An antibody Fv against a Pseudomonadota toxin

Let's begin with the surface our antibody covers. On this toxin from Pseudomonadota, it runs along a helix of charged, polar and aromatic side chains, then crosses onto a neighbouring strand and loops, where several arginines lie.

Here is the target: MKRIRLTPRALQDLDDIADYSLVAWGERQTAQYLADFEKRFQWLAENALLGRSRDEVAPGYRSIRQGSHLIFYVTEGETVVVIGVPHMSRDIEAYFSE

And here is the starting Fv: VH: QVQLVQSGAEVKKPGSSVKVSCKASGYTFTGYAMNWVRQAPGQGLEWMGRIDPKNGKTDYNGKFKGRVTITADKSTSTAYMELSSLRSEDTAVYYCAREEKPPPAIAYWGQGTLVTVSS VL: DIVMTQTPLSLPVTPGEPASISCRSSKSLVDEDVFTSLYWYLQKPGQSPQLLIYQVFLQFSGVPDRFSGSGSGTDFTLKISRVEAEDVGVYYCAQLFQDPITFGGGTKVEIK

Predicted starting complex, target first:
């Protein structure tokens, strides 16, 4: 089972999701949505190879969907590094150019 | 608090129609799709269709061959399901259920409306 | 239409013991973004269905941790680690992957 590490960008994305979601859906749905990300990160610890390949973005990148977002990650040894959590409607190339 | 309150039980003859109402409260009615699901006595669950109350768009289970019509009234926050050309096989409990997003899930259900079709 | 097949149809249980329910879909429920539209419901006697698990393994709000889901592709399992008397009822799996939404035939869980 691999460890999970979030980059500063991934942490900021989750903060932004929490802020937006609280305004848009209220407290209950926001808490559920954030708890779902935590469960999905636990899933990645054992299932990192099952993510969709994203080598077009960068070598070794993979993604999985959670809710309305994509979780982008890479595996480094015994650690899964979560790189970012953009909304699935977002231009992925633009997101990674920032 | 999300609530879905349905109209009362009905007894109908074959060949007639029934219209079941589902009054929503505790949320913004136009923000969530409303599904209809039925359950014949002692049987499982069968999806009939859904409506997006914002724009009136519907999607139906083709099994019903146009016998089902789903509508919504934004001014009263009420969804309706009408089933025409009733047969004895249509005897069932009919549920309305709100589709939650995100994540996509059918999470909140009305209390159910028993429709009995008998000659 | 996607056919959802549940086993067993009836599951008598002793309180405190584990229970397991299987669901198989006729088509993979996983999309290209590794999103799996498999759901579990409980219908307690005389009540409307209630959502237990969504996306294979995520507990809906208020659902006890003793309920867990697993599976992939076409084969899914709901487990109850320690059955309680309040867990009796009929369990349904469901797919929201494509219209028409379809449900499994149900598994009746009852105390023996």
């Amino acid at each position: 089972m691999k460890r999970i590490r979030l980059t500063p960008r991934a942490l900021q994305d989750l903060d932004d999701i929490a802020d937006y979601s609280l305004v848009a859906w209220g407290e209950r749905q926001t808490a559920q949505y954030l708890a779902d990300f935590e469960k999905r990160f636990q899933w990645l610890a054992e299932n990192a190879l099952l993510g969709r390949s994203r080598d077009e973005v960068a070598p070794g990148y993979r993604s999985i969907r959670q809710g309305s977002h994509l979780i982008f990650y890479v595996t480094e040894g015994e650690t899964v590094v979560v790189i970012g959590v953009p909304h699935m409607s977002r231009d992925i190339e633009a997101y990674f150019s920032e | 608090q999300v609530q879905l309150v349905q109209s009362g039980a009905e007894v109908k003859k074959p060949g007639s129609s029934v219209k079941v109402s589902c009054k929503a409260s505790g949320y913004t009615f136009t923000g969530y799709a409303m599904n209809w699901v039925r359950q014949a006595p002692g049987q499982g669950l069968e999806w009939m269709g859904r409506i997006d109350p914002k724009n009136g768009k519907t999607d139906y289970n083709g099994k019903f061959k146009g016998r089902v019509t789903i509508t919504a009234d934004k001014s009263t926050s009420t969804a309706y399901m009408e089933l025409s050309s009733l047969r004895s096989e249509d005897t069932a409990v009919y549920y309305c259920a709100r589709e939650e997003k995100p994540p996509p899930a059918i999470a909140y259900w009305g209390q159910g409306t028993l429709v009995t079709v008998s000659s | 239409d996607i056919v959802m097949t549940q086993t067993p149809l009836s599951l008598p249980v002793t309180p405190g013991e584990p229970a397991s329910i299987s669901c198989r879909s006729s088509k993979s429920l996983v999309d290209e973004d590794v999103f799996t539209s498999l759901y579990w419901y409980l219908q307690k006697p005389g009540q409307s269905p209630q959502l237990l698990i969504y996306q294979v393994f995520l507990q809906f709000s208020g659902v006890p941790d003793r309920f867990s889901g697993s599976g992939s592709g076409t084969d899914f399992t709901l487990k109850i680690s320690r059955v309680e008397a309040e867990d009796v009822g009929v369990y349904y799996c469901a797919q929201l992957f494509q219209d028409p939404i379809t449900f499994g035939g149900g598994t009746k869980v009852e105390i023996k």

Numbering runs sequentially along each chain rather than by an antibody convention. Every structure and every change in binding you will hear about comes from a computer model, with nothing measured.

At the outset, the light chain's CDR-L1 faces the target's Arg52, Arg54 and Arg65, while CDR-L2 lies along the helix. The heavy chain's CDR-H3 reaches the target's Trp25, Arg28 and Tyr33. Each mutant is built on, and compared with, the best design so far, which I'll call the incumbent.

Mutant 1. Heavy K101Y is expected to reduce affinity sharply. In CDR-H3, Lys101 only grazes the target's Gln29, yet with tyrosine the model cannot place the antibody reliably. So faint a contact explains little; perhaps the rigid ring disturbs the loop. We keep the starting design.

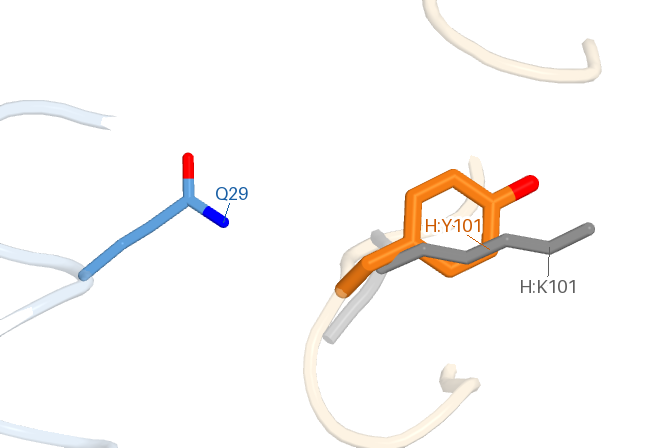
Heavy K101Y overlaid on the earlier pose beside the target's Gln29, with the old side chain gray, the new one orange and the target blue. Here and below, any dashes link polar atoms that lie close in one sampled model; a bond that most other predictions lack is treated as absent in the text.

Mutant 2. With heavy K101T/light L58S, the modelled interface deteriorates badly. Besides replacing that lysine, we lose light Leu58 of CDR-L2, which rests against the target's Asp36 and Lys39. A small, polar serine would cover less of them, but no dependable complex emerges, and we can't divide the blame between the substitutions. Neither is kept.

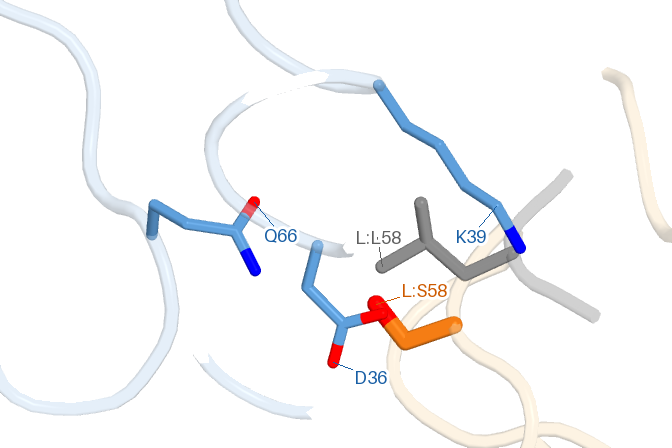
Light L58S with the target's Asp36, Lys39 and Gln66.

Mutant 3. Light F35W is also expected to reduce affinity greatly. In CDR-L1, Phe35 lies against the target's Arg65, a favourable pairing of aromatic ring and cation. Tryptophan could do the same in principle, but the binding mode becomes uncertain. The larger ring system may simply not fit.

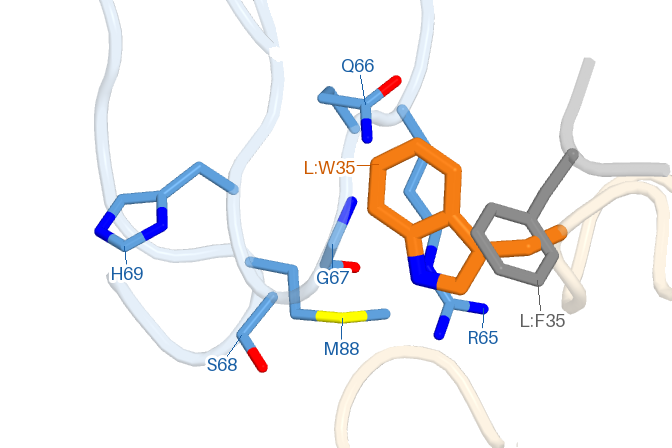
Light F35W overlaid on the earlier pose, near the target's Arg65, Gln66, Gly67 and Ser68.

Mutant 4. The modelled interface deteriorates severely with light Y54I. Although it belongs to the framework, Tyr54 both hydrogen-bonds to and presses against the target's Gln32 and Asp36. Isoleucine is shorter and has no hydroxyl, which plausibly explains why no convincing pose remains.

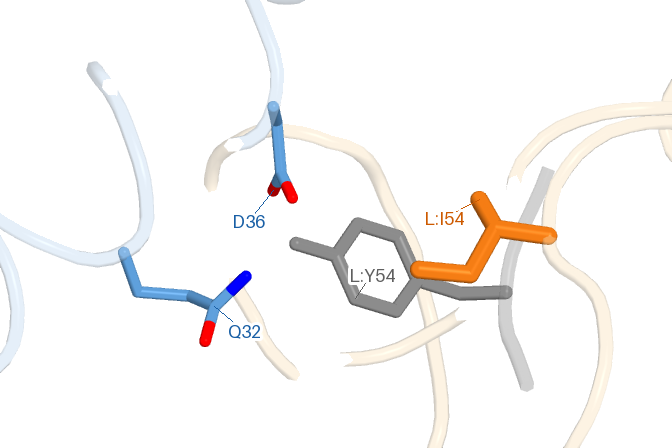
Light Y54I with the target's Gln32 and Asp36.

Mutant 5. Light F35Q is expected to enhance affinity. Glutamine preserves the phenylalanine's packing on the target's Arg65 and adds a hydrogen bond to it, a likely source of the gain. Nearby, light Val34 and Phe57 pick up packing on the target's Arg52 and Arg40, respectively, while hydrogen bonds from light Val34 to Arg40 and light Gln55 to the target's Gln66 disappear. This mutant becomes the incumbent.

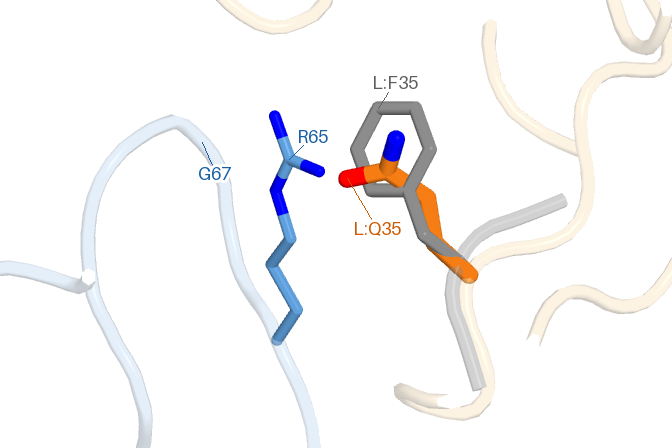
Light F35Q with the target's Arg65 and Gly67.

Mutant 6. With light Q35L, the modelled interface deteriorates markedly. Leucine still touches the target's Arg65, but the hydrogen bond goes, and heavy Pro103 leaves the target's Gly67. I infer that contact alone is insufficient, since leucine offers the arginine neither a polar partner nor an aromatic face. Glutamine stays.

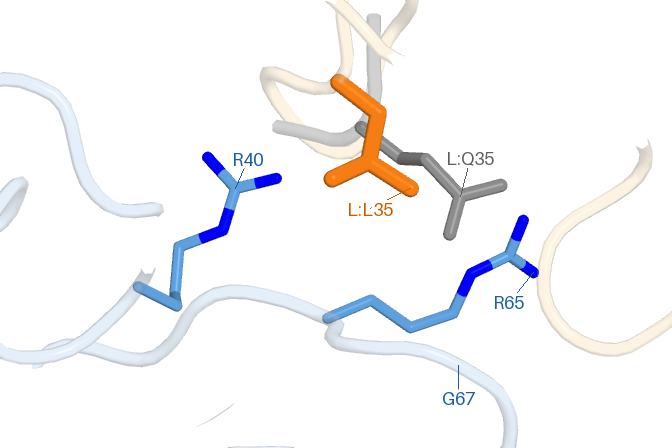
Light Q35L with the target's Arg40, Arg65 and Gly67.

Mutant 7. Light Q35Y/S61Y is expected to enhance affinity. Tyr35 packs against the target's Arg65 without glutamine's hydrogen bond. In CDR-L2, Tyr61 retains serine's backbone hydrogen bond to the target's Gln32 and also reaches Arg28. Light Val34 and Gln55 recover their hydrogen bonds, and Val34 exchanges the target's Arg52 for Trp43, though heavy Pro103 leaves Gly67. Both new rings meet arginines, but this comparison can't tell us which helps. We carry both forward.

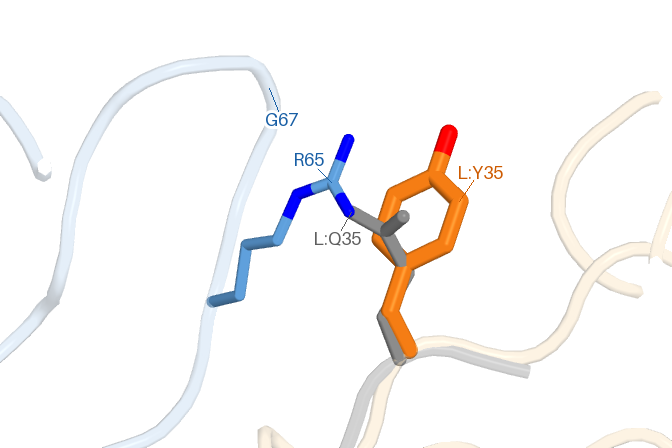
Light Q35Y with the target's Arg65 and Gly67.

Mutant 8. Light F60L is expected to reduce affinity. At this CDR-L2 position, phenylalanine and leucine alike merely brush the target's Gln32, so the contacts don't account for the result. The incumbent stands.

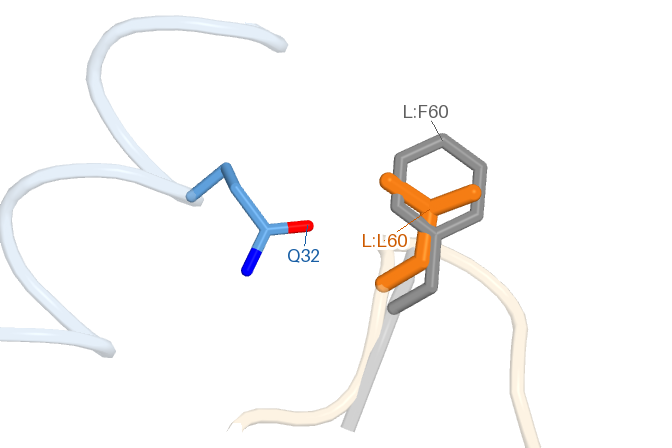
Light F60L with the target's Gln32.

Mutant 9. The modelled interface deteriorates with light Y61L. Leucine keeps the backbone hydrogen bond to the target's Gln32 and packs on both Gln32 and Arg28, while heavy Pro102 gains contact with the target's Gly67 and Ser68. So we have more contact and a poorer outcome. Possibly the arginine prefers an aromatic face to an aliphatic one. We keep Tyr61.

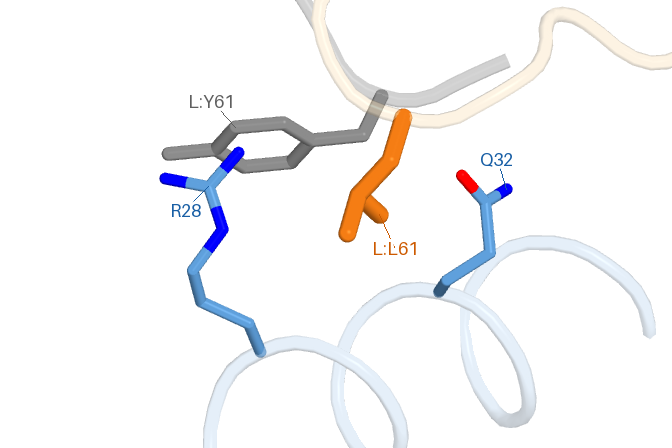
Light Y61L with the target's Arg28 and Gln32.

Mutant 10. Light Y54L is expected to reduce affinity drastically. Like isoleucine, leucine cannot replace tyrosine's hydrogen bonds to the target's Gln32 and Asp36, and again the model finds no trustworthy arrangement. Hydrophobic bulk alone seems inadequate on this polar patch.

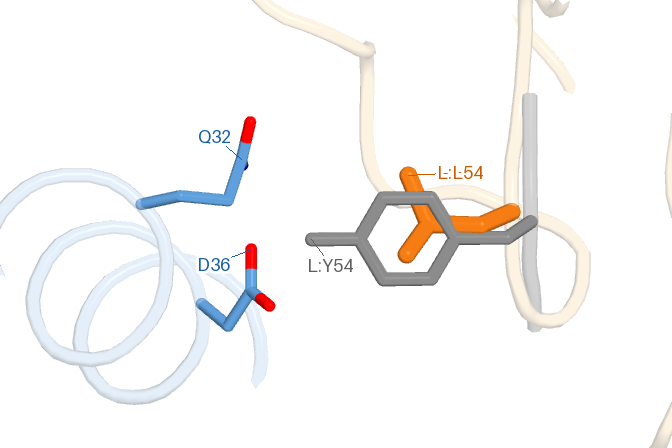
Light Y54L overlaid on the earlier pose, with the target's Gln32 and Asp36.

Mutant 11. With light D31T, the modelled interface deteriorates. Asp31 in CDR-L1 forms a salt bridge with the target's Arg65, whereas the neutral threonine makes no lasting contact. Light Glu32 gains a salt bridge to the target's Arg52, and heavy Tyr32 and the Lys101 backbone gain hydrogen bonds to its Gln29, but these apparently don't compensate. The aspartate stays.

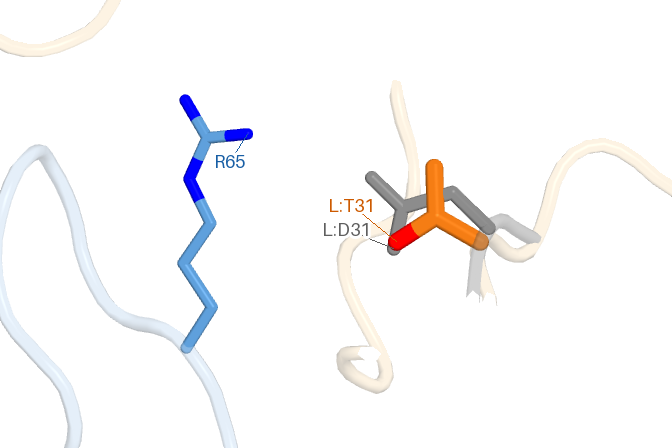
Light D31T with the target's Arg65.

Mutant 12. Light F57I/L58G is expected to reduce affinity a great deal. Together, these CDR-L2 residues cover the helix, Phe57 on the target's Lys39 and Trp43, and Leu58 on its Asp36 and Lys39. The mutant loses a ring and an entire side chain, and has no reliable pose. Lost packing is a reasonable explanation, though either substitution could be responsible.

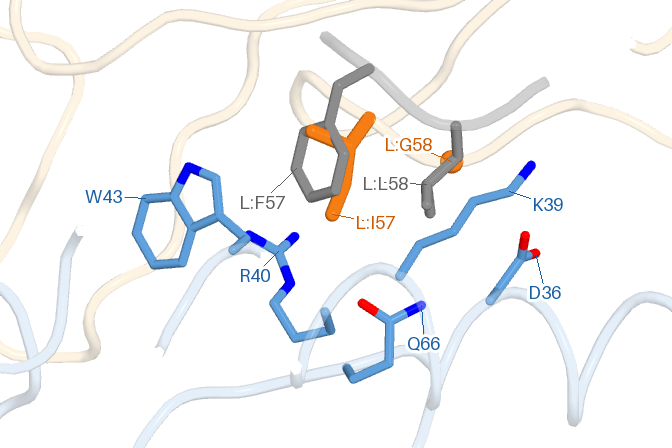
Light F57I/L58G with the target's Asp36, Lys39, Arg40 and Trp43.

Mutant 13. The modelled interface deteriorates sharply with light Y54D. Tyrosine's hydrogen bonds and packing give way to a negative charge close to the target's Asp36, which should repel it. Heavy Pro102 also loses its hold on the target's Trp25 and Tyr33. Taken with isoleucine and leucine, this suggests the site needs tyrosine's combination of reach, ring and hydroxyl.

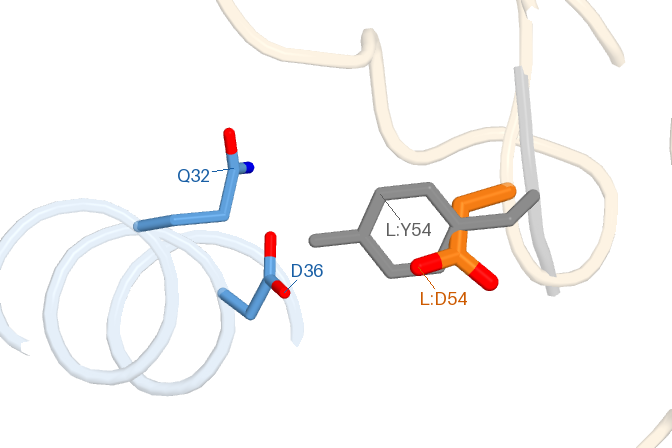
Light Y54D with the target's Gln32 and Asp36.

Mutant 14. Heavy A105L is expected to enhance affinity. Neither alanine nor leucine makes steady contact with the target from this CDR-H3 position, so the effect is presumably indirect, perhaps through the loop's shape. Heavy Glu100 now forms a salt bridge with the target's Arg28, and the heavy Lys101 backbone hydrogen-bonds to its Gln29, although heavy Arg98 brings a like charge near Arg28. This is our new incumbent.

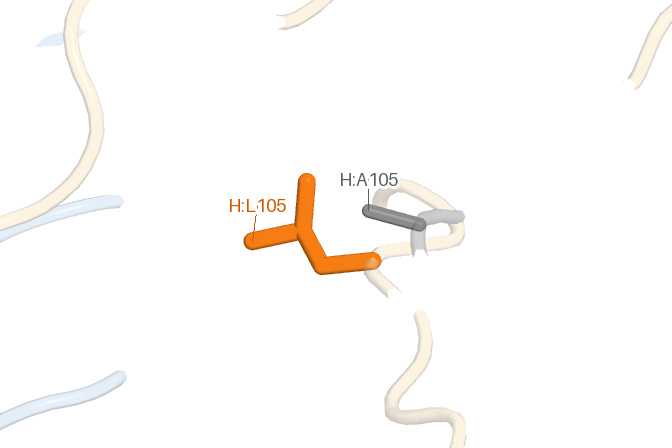
Heavy A105L, with no target residue close enough to be drawn.

Mutant 15. Light Y35Q is expected to reduce affinity. Glutamine restores the hydrogen bond to the target's Arg65, and light Phe57 gains packing on Arg40, but light Val34 loses its backbone bond to Arg40 and its contact with Trp43. This reversal isolates position 35 and favours tyrosine, which we keep. Since glutamine itself beat phenylalanine, the site may reward a ring that also carries a polar group.

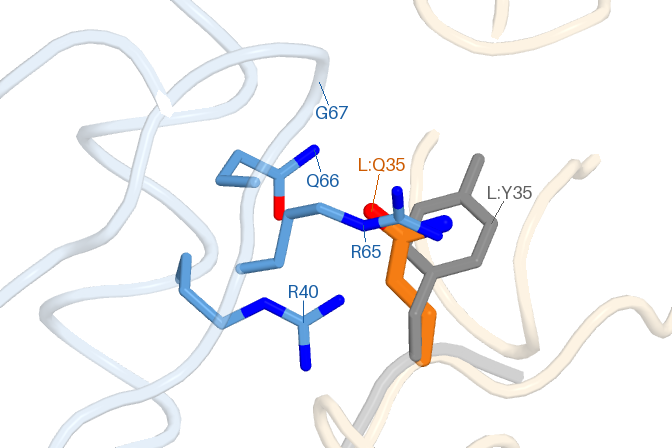
Light Y35Q with the target's Arg40, Arg65, Gln66 and Gly67.

Mutant 16. With heavy Y108W, the modelled interface improves. This CDR-H3 residue trades tyrosine's hydrogen bond to the target's Arg28 for packing against it, and the broad indole probably suits the arginine's positive charge. Heavy Arg98 no longer crowds Arg28, which may also help. Heavy Pro102 leaves the target's Gly67 and gains a backbone hydrogen bond to Gln29. The mutant takes over as incumbent.

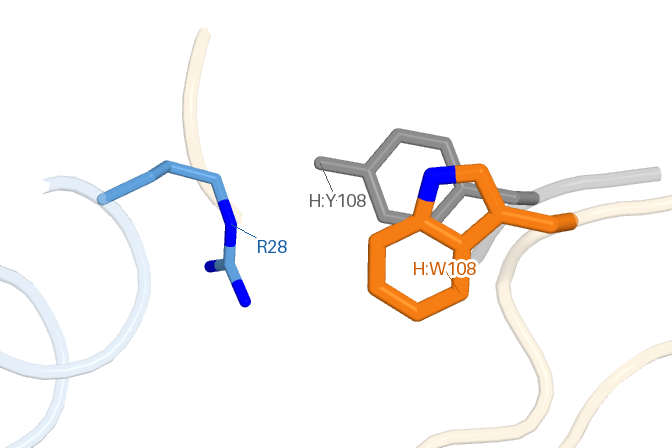
Heavy Y108W with the target's Arg28.

Mutant 17. Light E32M is expected to reduce affinity steeply. Glu32 in CDR-L1 scarcely reaches the target's Arg52, yet with methionine the model cannot settle on a complex. Direct contact doesn't explain that, although a negative charge could attract the nearby arginines from a distance.

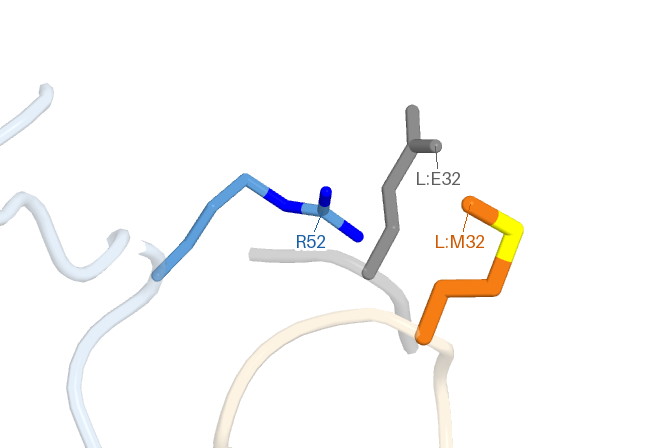
Light E32M with the target's Arg52.

Mutant 18. With light E32N, the modelled interface again deteriorates greatly. Asparagine is polar but uncharged, and replacing glutamate's faint contact with the target's Arg52 once more leaves the pose in doubt. Both results fit a role for the charge, without proving it. We keep the incumbent.

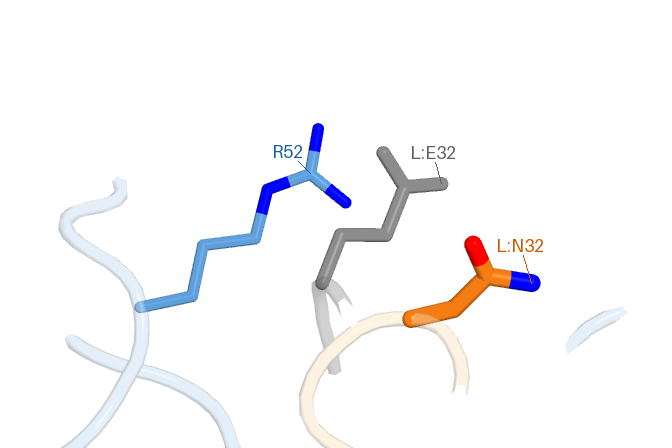
Light E32N overlaid on the earlier pose, with the target's Arg52.

The best design is therefore mutant 16, carrying heavy A105L/Y108W and light F35Y/S61Y. Its interface is modelled with confidence, and its predicted affinity is far better than the start's.

Here is its sequence: VH: QVQLVQSGAEVKKPGSSVKVSCKASGYTFTGYAMNWVRQAPGQGLEWMGRIDPKNGKTDYNGKFKGRVTITADKSTSTAYMELSSLRSEDTAVYYCAREEKPPPLIAWWGQGTLVTVSS VL: DIVMTQTPLSLPVTPGEPASISCRSSKSLVDEDVYTSLYWYLQKPGQSPQLLIYQVFLQFYGVPDRFSGSGSGTDFTLKISRVEAEDVGVYYCAQLFQDPITFGGGTKVEIK

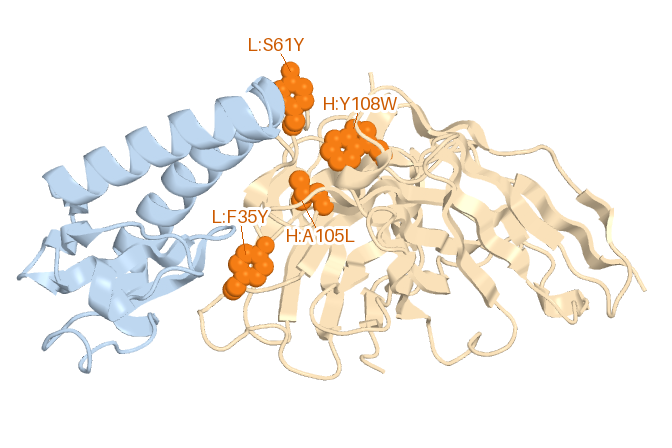
The final complex, with the target pale blue, the binder pale orange and the side chains that differ from the start as orange spheres.

So what does this target want? Around its arginines, the predictions favour acids paired with aromatic rings. The target's Arg65 takes a salt bridge from light Asp31 and packing from light Tyr35, where glutamine is a weaker option and leucine and tryptophan fare poorly. Its Arg52 and Arg54 pair with light Asp33, never varied here, and the neighbouring light Glu32 is best left acidic. Its Arg28 is met by heavy Glu100, heavy Trp108 and light Tyr61, with tryptophan preferred to tyrosine at 108 and tyrosine to leucine at 61.

Along the helix, the predictions favour light Tyr54 against the target's Gln32 and Asp36; avoid an aliphatic residue or an acid there. Light Phe57 and Leu58 supply hydrophobic cover around the target's Lys39 and Trp43, though they were changed only alongside other substitutions. Heavy Pro102 and Pro103, also never varied, cover its aromatic patch at Trp25 and Tyr33.

Finally, don't assume that a residue with little contact is free to change. The predictions favour keeping heavy Lys101 and light Phe60, and they favour leucine over alanine at heavy 105, which makes no steady contact with the target at all.